# Varying a nanobody against a Capnocytophaga lipocalin-like protein

The target was a lipocalin-like domain-containing protein from Capnocytophaga, or possibly one domain of it. The site lay mostly on its strands and neighbouring loops, where hydrophobic side chains mingled with polar and charged ones.

Target sequence: MRKLVGLAAVLALMGACSKKNASLEGNWKIGTITVNGKTQPLDDCTQKTYLSFGKDSITYHSFVAFDNCKENISSLAYVATSDSIKVTNELKRIERSHYQIKGDTLTITDEAEIRGQKLVSKVKLIRMTSDK

Starting nanobody: EVQLVESGGGLVQPGGSLRLSCAASGFTPGDADNGWFRQAPGQEREFVALIRLSVDLEDYSDSARGRFTISRDNAKNTVYLQMNSLKPEDTGVYFCAAIDPFWYYLKNGEYYWGQGTQVTVSS

Predicted complex (target, then binder):
């Protein structure tokens, strides 16, 4: 009995589950951030922040309050599956997060353990029109 | 303009202590996350210590934990790194950083660097 038939079936199922990638591309304005269910305050500058997802990179349009609300633009490479995003950060480390898109809302969920304490963060972003 | 100036580096024997200072200007240090990083010759800049504003958390690299302490004095606009039990492996240029507090959630953020201060641990 051949094991290759099982492998081919697995690949076909993974292909059938890849319906989300086209919906990540575009511009997403920061909405809310929660940590362990607690909403984090956002200043007026940070509220302008948006992410532009291209095919293989995320461009961050950050507005930093302590730097006089100046726009700072940076890009990082990313790879996405049906429910996760991997980003190679500026220190060449790979970060993985889960994501979900429902309508015009992108939710990015990250779980970390710091000093034995679990931190669950959720960033909700709203799809922008072409007008920004 | 955001500016950071490190001081307090120098030559010290193994087992010794140093206190690094990072004087901040052009912003309020309490509006940022603050960190210390170091770079040895021929190596990439590596994380040493972080103090985060939004979750009241200090974090350290494995090599720094238990020996180094990060702290902040907002009245003096200064971030400190107390380094105890220094080892030759701690030798390098130490950089202070001010960091967009959203770097944690987005896995990317804007880093603002000082020029660095040399720490040399040798007998």
């Amino acid at each position: 009995m051949r094991k290759l038939v099982g492998l081919a079936a697995v690949l076909a199922l993974m292909g059938a589950c890849s319906k989300k990638n086209a919906s990540l591309e575009g511009n997403w304005k920061i909405g809310t951030i929660t940590v362990n269910g607690k909403t984090q305050p956002l200043d007026d500058c940070t509220q302008k922040t948006y992410l532009s997802f291209g095919k293989d990179s995320i461009t961050y349009h950050s507005f930093v309050a302590f730097d006089n609300c100046k726009e700072n633009i940076s890009s990082l490479a990313y790879v996405a599956t049906s429910d996760s995003i991997k980003v190679t950060n500026e220190l060449k480390r790979i970060e993985r997060s889960h994501y979900q898109i429902k309508g015009d809302t992108l939710t990015i969920t990250d779980e970390a353990e710091i000093r034995g304490q679990k931190l669950v963060s959720k960033v909700k972003l709203i799809r922008m029109t072409s007008d920004k | 303009e955001v500016q950071l100036v490190e001081s307090g580096g120098g030559l010290v024997q193994p087992g010794g202590s140093l206190r690094l200072s990072c004087a901040a200007s052009g912003f309020t240090p309490g509006d940022a996350d603050n960190g210390w990083f170091r770079q040895a010759p021929g190596q990439e800049r590596e994380f040493v210590a972080l103090i985060r504003l939004s979750v009241d958390l200090e974090d350290y690299s494995d090599s720094a934990r238990g020996r180094f302490t990060i702290s902040r004095d907002n009245a003096k606009n200064t971030v400190y790194l107390q380094m105890n039990s220094l080892k030759p492996e701690d030798t390098g240029v130490y950089f202070c950083a001010a960091i967009d507090p959203f770097w944690y959630y987005l896995k990317n953020g804007e880093y603002y660097w000082g020029q660095g201060t040399q720490v040399t641990v040798s007998s």

Residues are numbered sequentially along each chain, not by an antibody scheme. All structures, and every judgement of whether binding rose, fell or held, were computed rather than measured. Each trial modified the incumbent, the best design so far.

## Trial 1: G109Y

G109, in the nanobody's third binding loop (CDR3), only grazed target E90. In silico, G109Y left affinity about the same. Tyrosine packed against target L76 and N89 and hydrogen-bonded to E95, but the pose shifted, perhaps offsetting those gains.

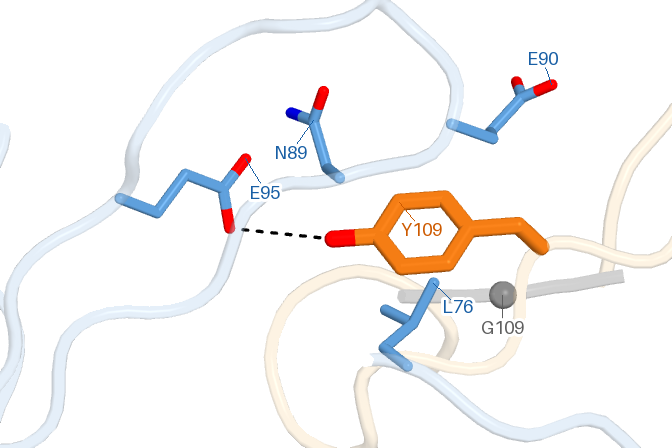
G109Y, with the old residue gray, the new one orange and target L76, N89, E90 and E95 blue. Each close-up shows one of several predicted models, with close polar atoms joined by dashes; some don't hold up in repeat predictions, and the text doesn't count them.

## Trial 2: F102A

F102 in CDR3 rested against target I33, L42 and T46. According to the prediction, the F102A variant bound worse than the incumbent. It could not be placed reliably on the target, so lost hydrophobic packing was only a possible cause.

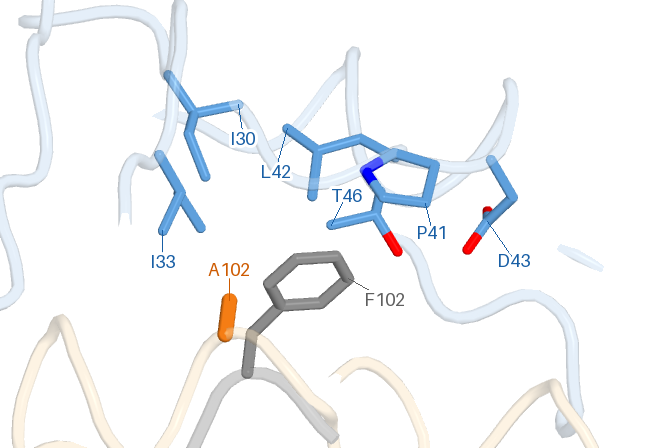
F102A with target I33, L42 and T46.

## Trial 3: E110S

E110 in CDR3 leaned on target N72. With E110S introduced, the computed verdict for binding was improvement, making this the incumbent. Serine kept the contact and added a hydrogen bond to N72, suggesting that a short polar group fitted better.

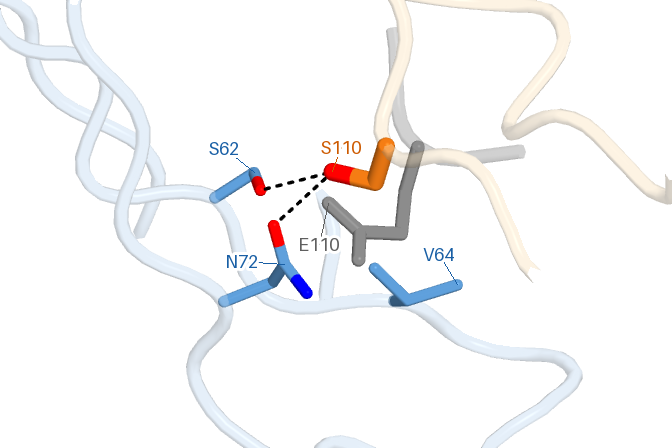
E110S beside target S62, V64 and N72.

## Trial 4: F102V

Binder F102 still touched target I33, L42 and T46. Scoring placed F102V level with the incumbent, which stayed. Valine retained I33 and T46, apparently enough packing here. Elsewhere, binder S110 lost its hydrogen bond, while framework W113 gained one to target E90.

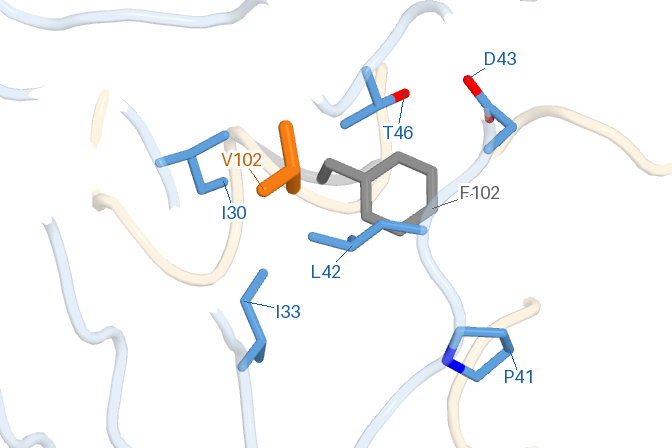
F102V near target I33, L42 and T46.

## Trial 5: Y105M

Y105 in CDR3 lay against target strand residues I33, V35 and S121. In silico, Y105M lowered affinity sharply. Methionine reached the same residues, so the contacts did not explain the drop. A rigid, flat ring may have matched this surface better than a flexible chain.

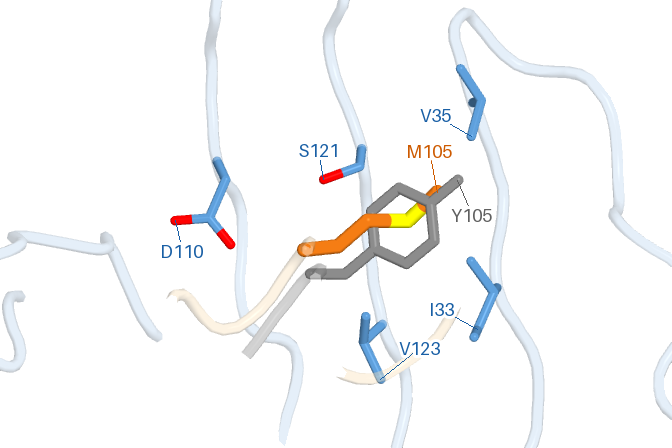
Y105M against target I33, V35 and S121.

## Trial 6: W103D

W103 in CDR3 pressed against target T49 and L51. The W103D variant was predicted to bind far better than the incumbent and replaced it. Aspartate had no stable target contact, but in CDR2, V55 met target I114, while D56 and D59 formed salt bridges with target R115 and R93, respectively. Removing the bulky ring may have let the loops settle more favorably, despite some lost packing.

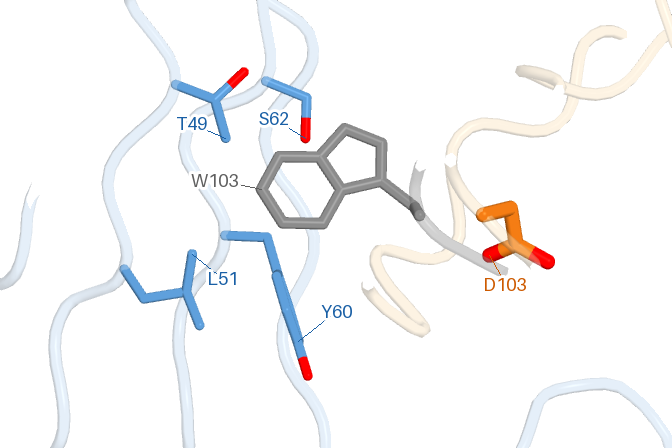
W103D with target T49, L51, Y60 and S62.

## Trial 7: D100F

D100 in CDR3 touched target V64. With D100F introduced, the modelled verdict was severe impairment of binding. Phenylalanine met target F66 instead, the pose moved, and binder A32 lost its own contact with F66. The added ring probably crowded an already occupied patch.

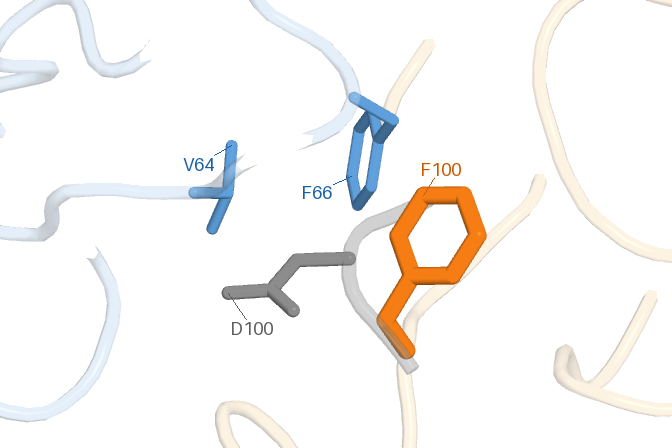
D100F beside target V64 and F66.

## Trial 8: F27I+D59E+Y105V+Y112M

F27 in CDR1 touched target F66, and D59 in CDR2 paired with target R93. In CDR3, Y105 covered target I33, V35 and S121, while Y112 contacted target V64 and F66 and hydrogen-bonded to D67. Scoring placed the combination below the incumbent.

Binder I27 and E59 kept their partners, but V105 lost target V35, and M112 kept only packing against target D67. Losing the tyrosines plausibly hurt, though no replacement was isolated.

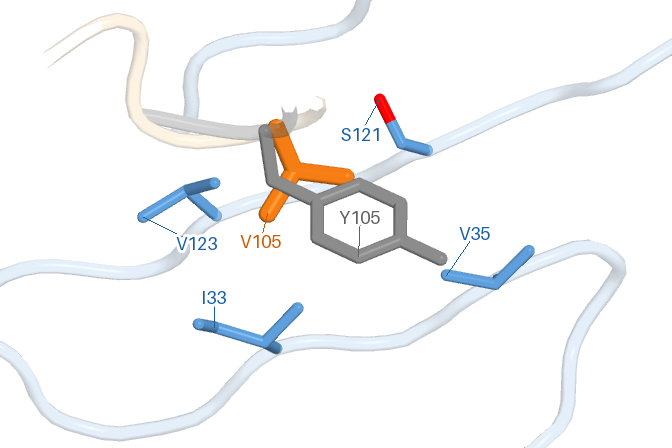
Y105V with target I33, V35, S121 and V123.

## Trial 9: Y104R

Y104 in CDR3 brushed target A112, I114 and L119. In silico, Y104R did not appreciably alter affinity and was not kept. Arginine found no lasting partner, suggesting that this side chain contributed little.

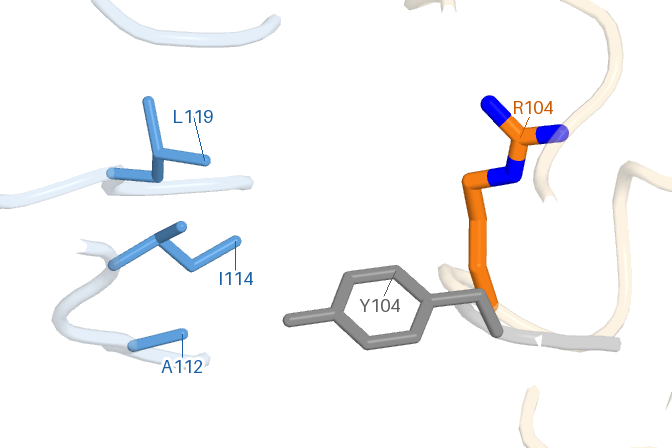
Y104R near target A112, I114 and L119.

## Trial 10: F102L

Binder F102 remained against target I33, L42 and T46. According to the prediction, the F102L variant bound much like the incumbent, which stayed. Leucine held only T46, so the ring's wider packing seemed dispensable in this background.

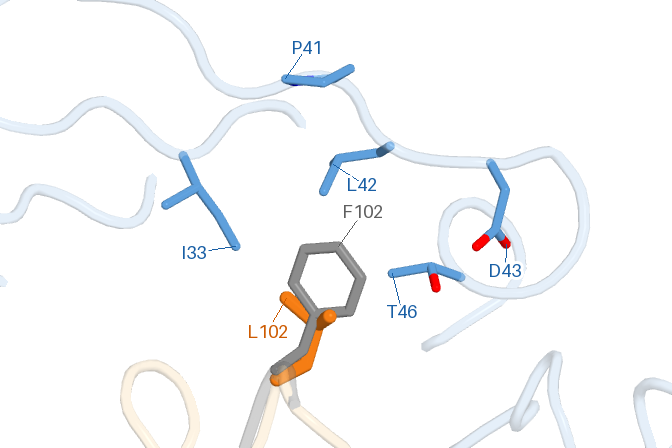
F102L beside target I33, L42 and T46.

## Trial 11: P29L+R52L+F102S+G109Y

P29 in CDR1 and R52 in CDR2 lacked stable target contacts. Binder F102 touched target I33, L42 and T46, while G109 skimmed target N72, S74 and E90. With these replacements introduced, the computed verdict was improvement, and all were carried forward.

In a shifted pose, binder L29 remained free, L52 grazed target I114 and L119, S102 only brushed its patch, and Y109 packed against target N89 and E95. Binder E58 took over from D56 in pairing with target R115. The gain could not be assigned to any single replacement.

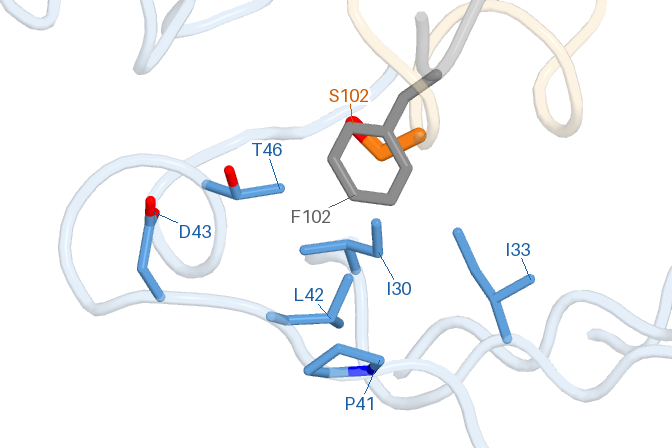
F102S with target I30, I33, L42 and T46.

## Trial 12: D56G+S102L+K107G+Y109G

Binder D56 now had no steady partner, and S102 lightly touched the patch around target I33. In CDR3, K107 formed a salt bridge with target D110, and Y109 met target N89 and E95. Scoring put this variant below the incumbent.

The pose changed, and binder L102 packed against target I30, T46 and T49, but the glycines made little or no contact. The missing salt bridge and a floppier backbone may both have contributed.

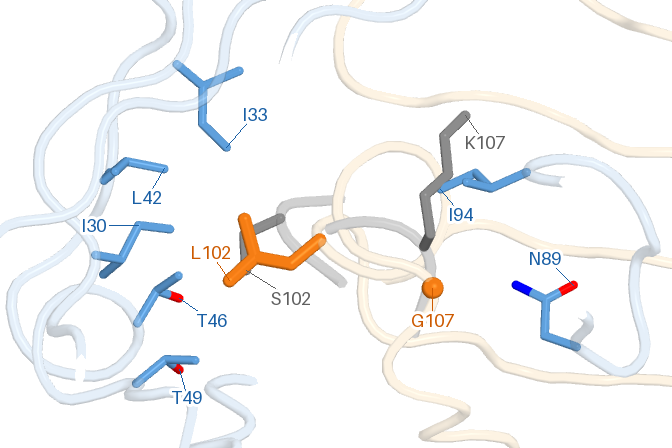
K107G+S102L with target I30, T46, T49 and N89.

## Trial 13: F27L+L52F+N108W+Y109A

Binder F27 touched target F66, and L52 grazed target I114 and L119. In CDR3, N108 lay against target Y60 and hydrogen-bonded to S74, while Y109 met target N89 and E95. In silico, the combination greatly lowered affinity.

Binder L27 kept target F66, F52 packed against target I114, and A109 made little contact. Binder W108 reached a hydrophobic cluster including target L51, F53 and V87, but the pose shifted and binder hydrogen bonds to target Y60, S62 and S74 disappeared. The new packing apparently could not compensate, though the individual effects remained unresolved.

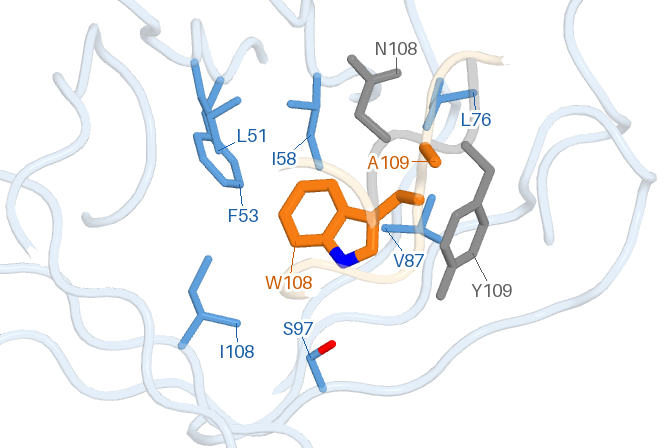
N108W+Y109A with target L51, F53, I58, V87 and I108.

## Trial 14: Y112E

Binder Y112 sat against target V64, F66 and D67, hydrogen-bonding to the last. The Y112E variant was predicted to bind worse than the incumbent. Glutamate held none of these contacts, probably because it lacked the ring and brought negative charge near the acidic D67.

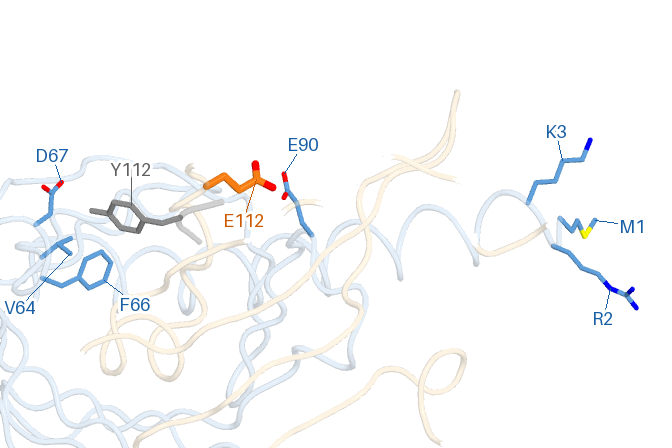
Y112E near target V64, F66 and D67.

## Trial 15: S110I

Binder S110 by now hydrogen-bonded to target E90. With S110I introduced, the modelled verdict for binding was impairment. Isoleucine packed against target N72 but had no hydroxyl to supply that bond, again suggesting a preference for a small polar residue.

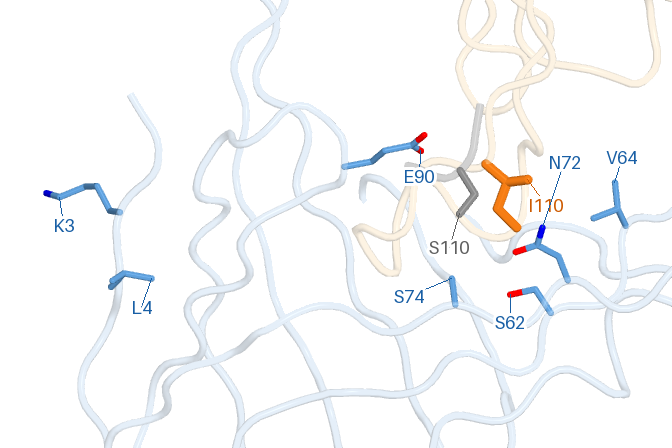
S110I with target N72, S74 and E90.

## Trial 16: Y109R

Binder Y109 rested on target N89 and E95. Scoring placed Y109R level with the incumbent, so tyrosine stayed. Arginine kept N89 and formed a salt bridge with E95, seemingly an even trade of ring packing for charge pairing.

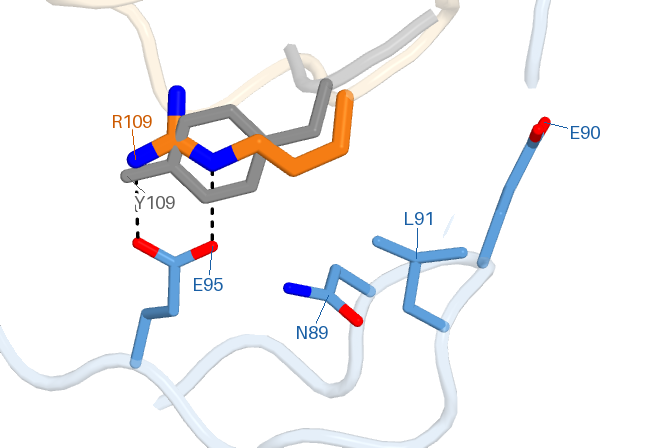
Y109R beside target N89 and E95.

## Trial 17: V55G

V55 in CDR2 nestled against target L119. In silico, V55G lowered affinity. Glycine made no stable contact, so the likely cost was a small hydrophobic interaction, perhaps along with a looser loop.

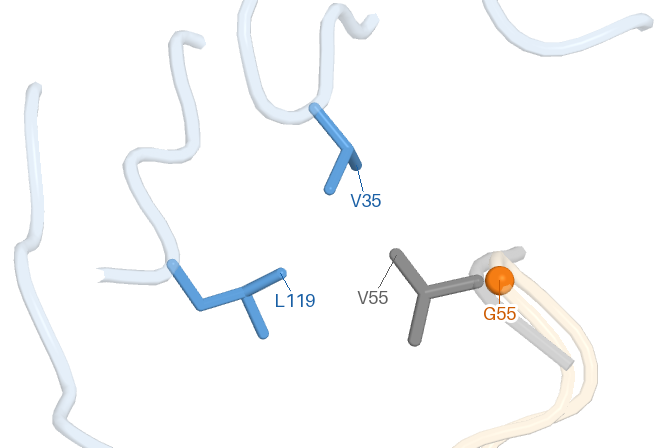
V55G with target V35 and L119.

## Trial 18: A32I+A98Y+S110W+Y111M

A32 in CDR1 touched target F66, which A98 in CDR3 only grazed. Binder S110 hydrogen-bonded to target E90, and Y111 lay against target L91. According to the prediction, this variant bound far worse than the incumbent.

Binder I32 and Y98 both packed against target F66, but framework V2 lost it. Binder W110 merely brushed target E90, and M111 had no lasting partner. Crowding around F66 and a weaker hold on target E90 and L91 may have shared the blame.

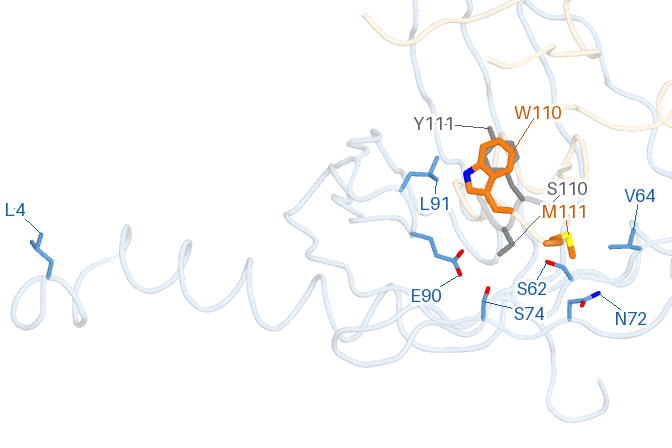
S110W+Y111M near target N72, E90 and L91.

## The best design

The top-ranked variant was that of trial 11, carrying P29L+R52L+F102S+W103D+G109Y+E110S. It was predicted to bind far better than the start, with a confidently modelled interface.

Final sequence: EVQLVESGGGLVQPGGSLRLSCAASGFTLGDADNGWFRQAPGQEREFVALILLSVDLEDYSDSARGRFTISRDNAKNTVYLQMNSLKPEDTGVYFCAAIDPSDYYLKNYSYYWGQGTQVTVSS

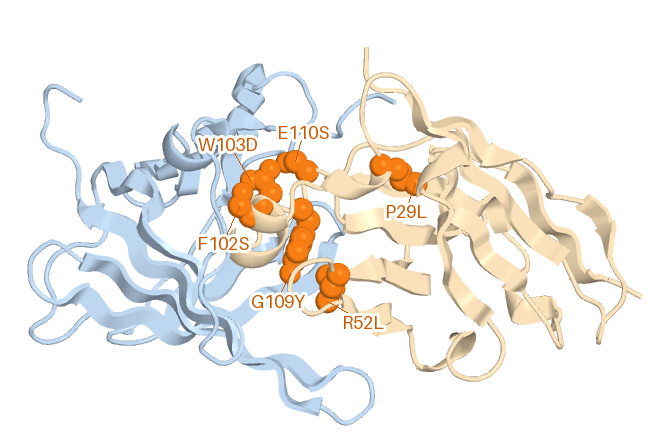
The final complex, with the target pale blue, the binder pale orange and side chains that differ from the start as orange spheres.

## What this target wants

The predictions favored an interface carried by CDR3, with tyrosine at binder position 105 against target I33, V35 and S121, and another at 112 against target V64, F66 and D67. They preferred serine at binder position 110, aspartate over tryptophan at 103, and hydrophobic valine over glycine at 55. Positions 104 and 109 accepted tyrosine or arginine, while 102 tolerated several side chains, although alanine fared worse in the starting design.

The best model also paired binder K107 with target D110 and hydrogen-bonded binder D103, N108 and the L106 backbone to target S62, S74 and Y60, respectively, though these bonds were not tested individually. The predictions argued against losing the rings at binder 105 and 112, putting hydrophobic bulk at 110, or adding large side chains around target F66.